# Side-chain changes in a minibinder against MshI

The target was the MSHA biogenesis protein MshI, from Alteromonadaceae.

Target sequence: MAFWEKITNRFAKSSAFFAVGIEFGQQALLISVITRQQNRLQWLLQQRLGIDNWQQSLAKWVKQHHAADTPCHVVFSTNRYQLMQVDRPAVEEQELVQALRWSAKELLSSNEEMAVDYFDLPAQPTGSNKVNLVAVPMTLVKEVSEGIIHADLDLQSIGIEELSQCDLLEPTDQAQITLLQEPGEEVCLSIIRQQKLYFSRRLKGYEQLSTYGLEQIQQGIAETLSLEIQRSMDYFESQLRQAPAKQLLICIDTPFLDELSQTLGQMLMLETHLLETNIDKAEGLRISPDTITSLSAALRQRNGAVA

Starting binder sequence: MEFRELVRFIRALFSLARFLLEYVGPDPEDAIDSIRRIVEAISGSLDSEEKMYAELALLYLERRLRRRR

Predicted starting complex, target first:
């Protein structure tokens, strides 16, 4: 072990769990805990806490479960941030974040100060030079960070829903298309390869999918979704100049998920599966629209705290 | 996405704390006080977002170092 790693470990403290993932949703904190059992990761439990007085609720939860010092990864639900592609400012790298803060202020026309970050596109659309800009109210970043630190969790990262899928999926040479939907929200269509987000789009008109019957799912919904997916695949191939995606993975808020999966696979001629991961799951836990994001946040720990 | 400036401040303050504990002595409060003074000295050159990240990093450091027994 290098000398500096030994010194850094003096400040690290062992914890009972491998990782805690927390999604800050509209009405709740959703928490997933991963433990290590016999050198294997296991999704140990999932917990919902109310959003009101969440700081006290979280601190109490941490004490009750002896979770202090657990590495913690946070993901904001989509209503808490804005994600947009903007032209990359023609400035030096060290000035890029400041230039993007100015761009965000003009684009958002907000009275609220915004914390700004960015991530590169893995492939540029033809004839462009863009970056992905993320903006979150500074007060929200401060409130959440302070609450996590005061709960004695080891805050490692704060992320967004679109990127969390990249931490769930294994790296692959071939692109995968995902459809992910939080209950009552838009469907998020993404194209991911080698754990990088190549494409992401929010699809409107699907917020009430959980209320539709099988016939509506198989005939109306599947058809419109397949058109959106085909358009996205065409863009990915022609504008991003990438090889075709090979798989469609879904996690959508419908009791007819299996039937929707089969229908989309037939319409698109794609291998279609439910979104899953290869870690062990404690009894009663399953991946669903309610659980997938907090689980994905926790799984970021296995991929490193810095991306 | 990690809001990379927060992570950079945290790593910088931990690196400085490690140095101070090695060369000044094992009292974490002395290291915390020295780092606080450094953050205060540079705060005038930080914008509002950078000030927030520096303050969060200091809070993180203080919580981690003070909880040692």

Every structure and outcome described here came from a model's prediction, and none was measured in an experiment.

## Trial 1: Asp47 to Tyr

The first trial changed the binder's Asp47 to Tyr, and predicted affinity stayed about level with that of the starting design. From its place in a loop, the aspartate had formed a salt bridge with the target's Arg101. Tyrosine gave up that charge pair and rested against the target's Gln98 instead. Perhaps the new packing made up for the loss, or perhaps the bridge had been worth little. The starting design remained the current lead.

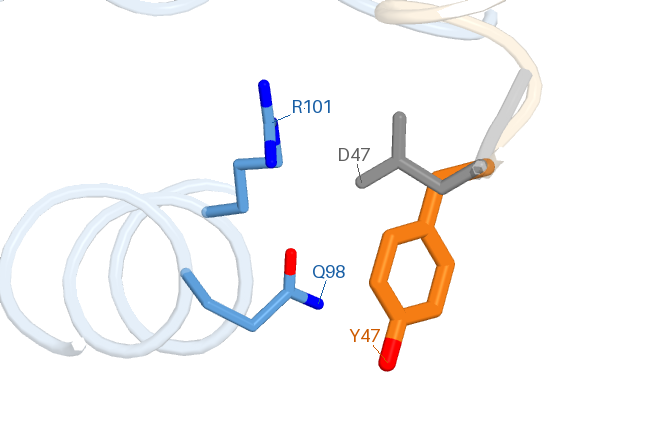
Binder Asp47 to Tyr, with the old side chain in gray, the new one in orange, and the target's Gln98 and Arg101 in blue. Each close-up shows one of several predicted models, with close polar atoms joined by dashes; the text follows the consensus of the predictions, so the two can differ.

## Trial 2: Ala17 to Met, Leu21 to Lys, Arg63 to Leu

With Ala17 changed to Met, Leu21 to Lys and Arg63 to Leu, the binder was predicted to bind far worse. In helix 1, Leu21 had lain against the target's Phe11, which Ala17 only grazed. In helix 3, Arg63 had done several jobs on the target: packing against Ile149, hydrogen bonding to the His150 backbone and pairing with Asp152.

The model could not place this variant reliably, so there were no new contacts to inspect. Losing arginine's polar bonds or putting a charge beside an aromatic ring could each have hurt, as could the bulkier methionine.

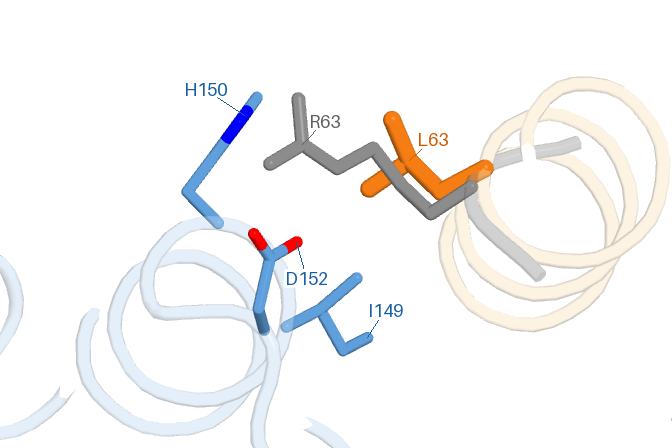
Binder Arg63 to Leu, shown with the target's Ile149, His150 and Asp152.

## Trial 3: Phe3 to Leu, Tyr53 to Ile

Changing the binder's Phe3 to Leu and Tyr53 to Ile was computed to be unfavorable. Phe3, in the opening loop, had nestled among the target's Ala115, Asp117, Val136 and Ile158, whereas leucine reached only Ile158. Tyr53 in helix 3 had hardly met the target, and isoleucine found no lasting contact. The whole binder also shifted. A less well filled hydrophobic patch was one possible cause, but the change at position 53 could also have unsettled the fit.

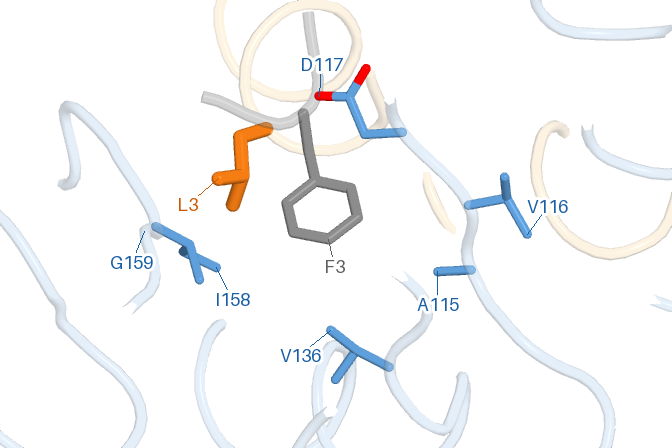
Binder Phe3 to Leu among target residues including Ala115, Asp117, Val136 and Ile158.

## Trial 4: Glu2 to Gln, Phe3 to Ile, Glu22 to Arg

Next came Glu2 to Gln, Phe3 to Ile and Glu22 to Arg, which together left the binder's predicted affinity essentially unchanged. Glutamine let go of the target's Ser157 and Val306, and position 22 in helix 1 had no stable contact before or after.

Isoleucine, just like leucine, kept only the target's Ile158, yet this time there was no overall penalty. So the ring at binder position 3 did not appear indispensable, at least in this company. The starting design stayed the current lead.

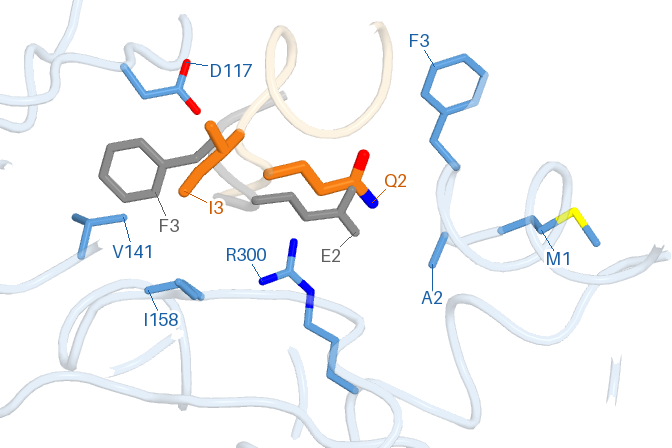
Binder Glu2 to Gln and Phe3 to Ile, with target residues including Asp117, Ile158 and Arg300.

## Trial 5: Leu56 to Tyr

A single change, Leu56 to Tyr, made the binder far less likely to bind, by the model. The leucine had sat in helix 3 against the target's Ser145, and with tyrosine there, no trustworthy arrangement of the complex emerged. A reasonable inference was that the two helices came too close at this point to admit a long, rigid ring.

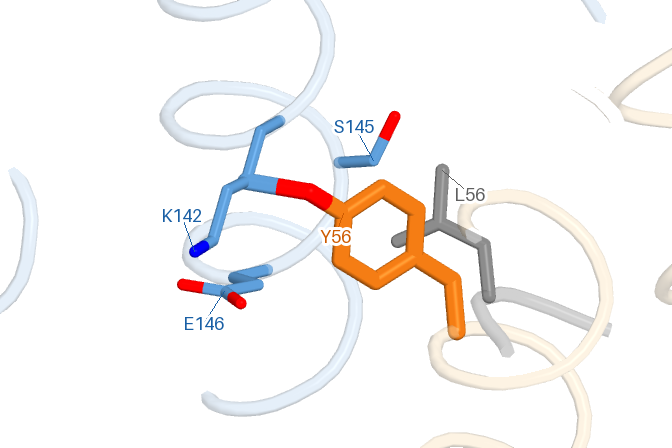
Binder Leu56 to Tyr beside the target's Lys142, Ser145 and Glu146.

## Trial 6: Leu16 to Tyr, Ser48 to Asp, Arg63 to Glu

When the binder's Leu16 went to Tyr, Ser48 to Asp and Arg63 to Glu, predicted affinity was lower. Position 16 made no steady contact in either form. Ser48 had hydrogen bonded to the target's Glu113, and aspartate lost that bond. Glu63 still leaned on the target's Ile149, but it set a negative charge near Asp152, the arginine's former partner. Repulsion was a plausible contributor, although this trial could not separate it from the other effects.

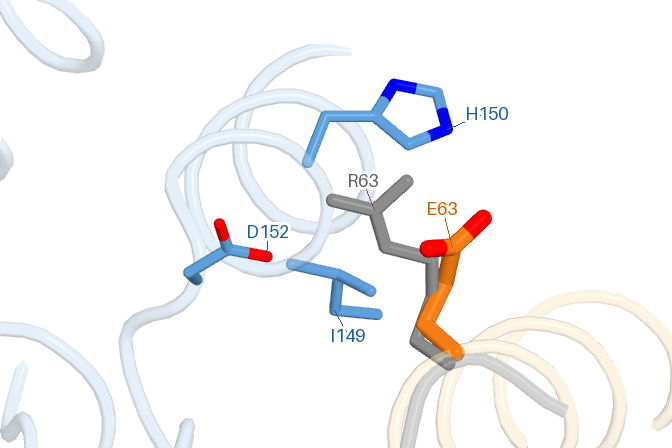
Binder Arg63 to Glu, with the target's Ile149, His150 and Asp152.

## Trial 7: Val7 to Phe

Changing Val7 to Phe in helix 1 gave a binder that was predicted to bind far better. Valine had only brushed the target's Gln156, while the ring lay across Leu155, Gln156 and Ser157. A little packing was lost elsewhere, including against the target's Asp154. The larger side chain apparently covered surface that valine was too short to reach. This design became the current lead.

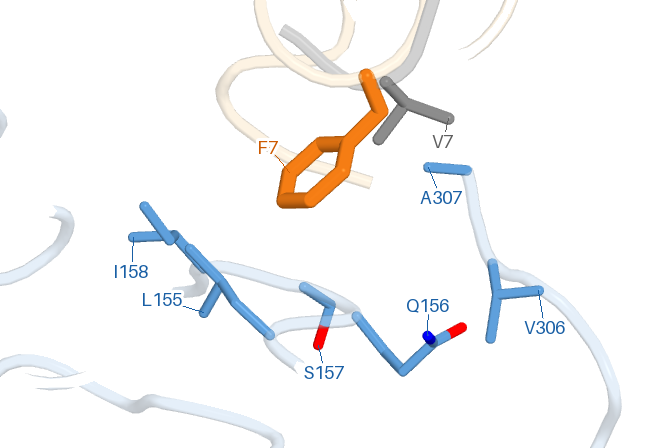
Binder Val7 to Phe, with target residues including Leu155, Gln156, Ser157 and Ile158.

## Trial 8: Arg18 to Leu

On that new background, changing the binder's Arg18 to Leu was computed to be roughly neutral. From helix 1, arginine had touched the target's Trp4, and leucine instead met Lys6, Ile7, Arg10 and Phe11 in the target's first helix. Wider contact brought no clear benefit, for reasons the structure left open, and the current lead kept its arginine.

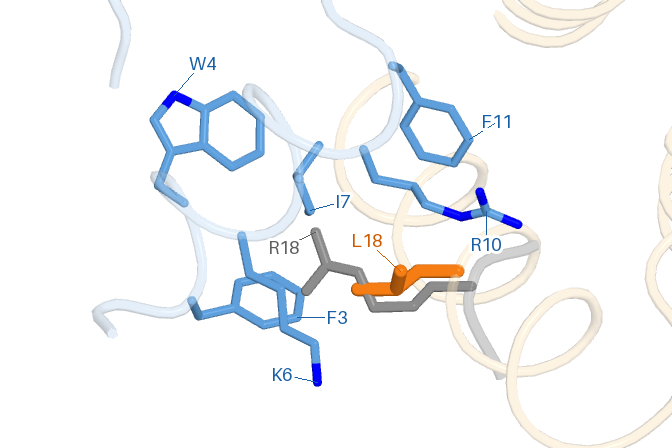
Binder Arg18 to Leu, with target residues including Trp4, Lys6, Ile7, Arg10 and Phe11.

## Trial 9: Glu5 to Gln, Phe7 to Arg, Glu50 to Arg

The combination of Glu5 to Gln, Phe7 to Arg and Glu50 to Arg lowered the binder's predicted affinity. Gln5 lost a salt bridge to the target's Arg101, and Arg7 merely skimmed the target's Gln156. Arg50 touched the target's Gln98 without the hydrogen bond that glutamate had made. Each change gave something up, so none could take the blame alone.

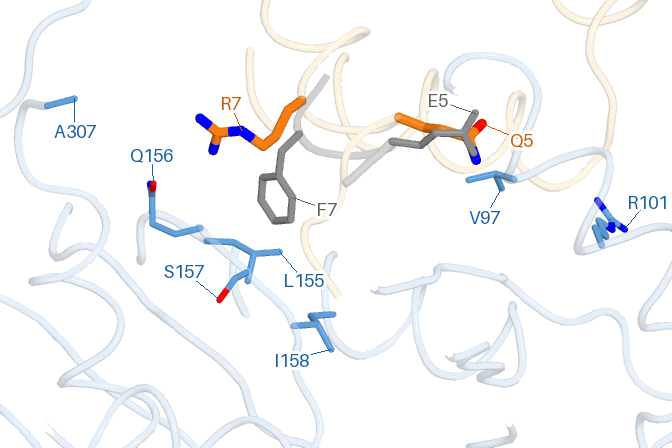
Binder Phe7 to Arg and Glu5 to Gln, with target residues including Val97, Arg101 and Gln156.

## Trial 10: Phe7 to Leu

With only Phe7 changed to Leu, the binder was predicted to bind worse. Like valine and arginine, leucine made just glancing contact with the target's Gln156. Binder helix 3 regained its packing against the target's Asp154, but that did not compensate. Hydrophobic character alone seemed insufficient here, which pointed to the broad, flat shape of the ring.

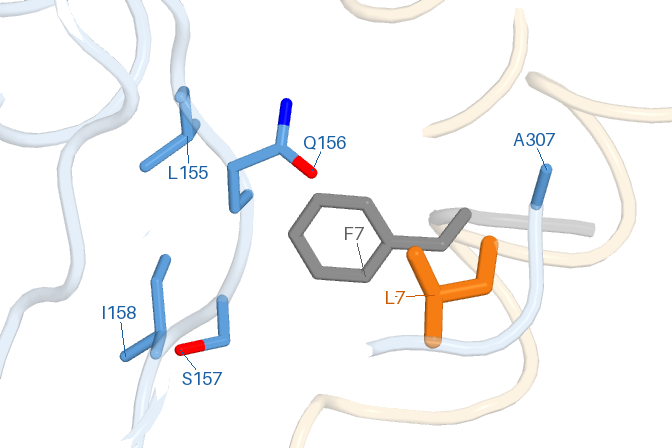
Binder Phe7 to Leu, with target residues including Leu155, Gln156 and Ser157.

## Trial 11: Glu49 to Lys

A charge reversal in binder helix 3, Glu49 to Lys, was computed to be strongly unfavorable. Glutamate had formed a salt bridge with the target's Arg101 and a hydrogen bond to the backbone of its Val116. Lysine made neither, and it placed its positive charge close to Arg101. That repulsion and the missing bonds probably accounted for the drop.

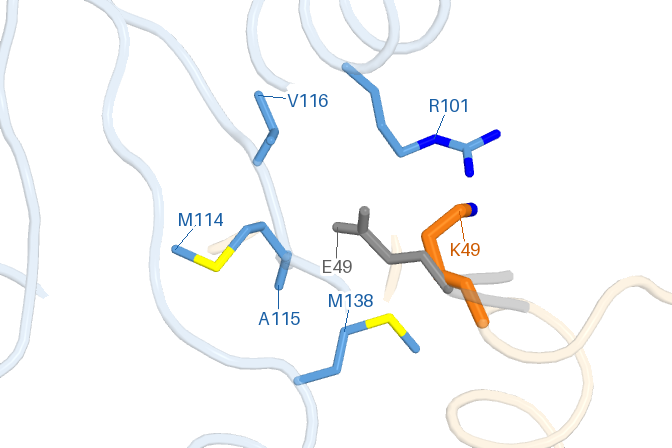
Binder Glu49 to Lys, with target residues including Arg101, Val116 and Met138.

## Trial 12: Glu49 to Gln, Arg68 to Tyr

Changing Glu49 to Gln along with Arg68 to Tyr made the binder more likely to bind, by the model. Glutamine preserved the bond to the target's Val116 backbone and hydrogen bonded to Arg101, suggesting that this site needed suitable polar groups more than a negative charge.

Near the end of helix 3, Tyr68 settled against the target's Ile7, Arg10 and Phe11, a patch that arginine had scarcely reached. Either change might have supplied the gain, and both passed into the current lead alongside Phe7.

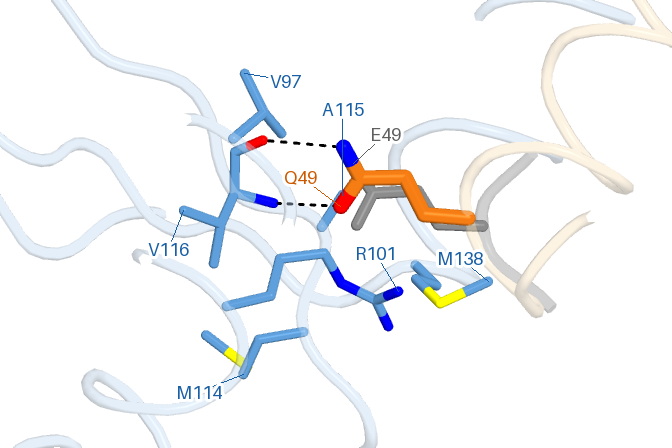
Binder Glu49 to Gln, with target residues including Arg101, Ala115 and Val116.

## Trial 13: Ala17 to Gly, Arg18 to Leu, Asp47 to Asn

After the binder's Ala17 went to Gly, Arg18 to Leu and Asp47 to Asn, predicted affinity was higher. Position 17 stayed out of steady contact, and Asn47 gave up the salt bridge to the target's Arg101. Position 18 exchanged the target's Trp4 for Thr8 and Phe11. Nearby, binder Phe19 gained the target's Phe3 and Trp4, and binder Glu22 paired with the target's Arg10.

Helix 1 may thus have found a better seat against the target's first helix. But Leu18 alone had been neutral on an earlier background, so the credit belonged to the set, which was carried into the current lead.

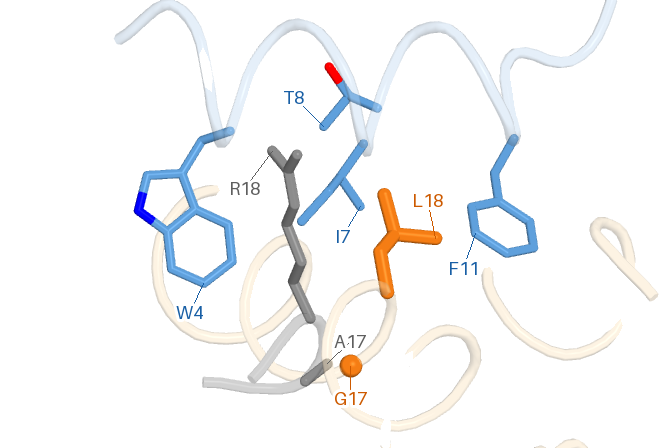
Binder Arg18 to Leu and Ala17 to Gly, with the target's Trp4, Ile7, Thr8 and Phe11.

## Trial 14: Phe3 to Lys, Phe19 to Tyr, Asn47 to Glu

A binder carrying Phe3 to Lys, Phe19 to Tyr and Asn47 to Glu was predicted to bind much worse. Lys3 abandoned the target's Ala115, Val134, Val136 and Ile158, and neighboring binder Glu2 lost contacts too. Tyr19 came away from the target's Phe3 and Trp4, while position 47 remained marginal. The cost of burying a charge could explain the lysine's retreat, though the loss at position 19 may also have mattered. None of these changes was kept.

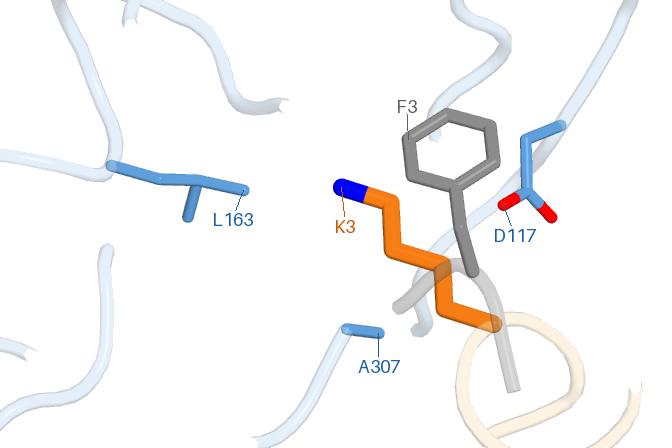
Binder Phe3 to Lys, with the old binder laid onto the new pose, near the target's Asp117, Leu163 and Ala307.

## The final design and what the predictions favored

The best design overall came from trial 13 and was predicted to bind far better than the start, with a confidently modelled interface. It carried Val7 to Phe, Ala17 to Gly, Arg18 to Leu, Asp47 to Asn, Glu49 to Gln and Arg68 to Tyr.

Final binder sequence: MEFRELFRFIRALFSLGLFLLEYVGPDPEDAIDSIRRIVEAISGSLNSQEKMYAELALLYLERRLRRYR

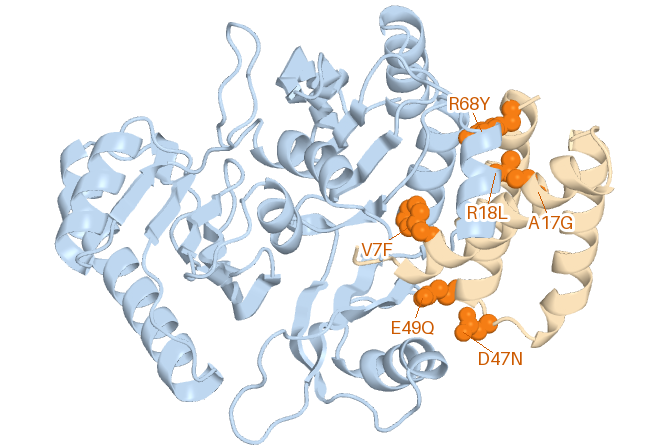
The whole final complex, with the target in pale blue, the binder in pale orange and side chains that differ from the start as orange spheres.

So what did this target want? Most clearly, the predictions favored phenylalanine at binder position 7, against the target's Leu155 to Ile158. At binder position 49 they favored glutamine or glutamate, able to bond with the target's Arg101 and Val116 backbone. At binder position 56 they strongly preferred leucine to tyrosine.

With less certainty, since the changes came in groups, they favored a hydrophobic residue at binder position 3 and arginine at 63, opposite the target's Asp152. They also favored designs with binder Leu18, Phe19 and Tyr68 gathered around the target's first helix. A salt bridge from binder position 47 appeared dispensable.

The things to avoid, by the model, were a smaller side chain at binder position 7, a positive charge at 49 and a bulky ring at 56, and probably also a charge at 3 or the loss of arginine at 63.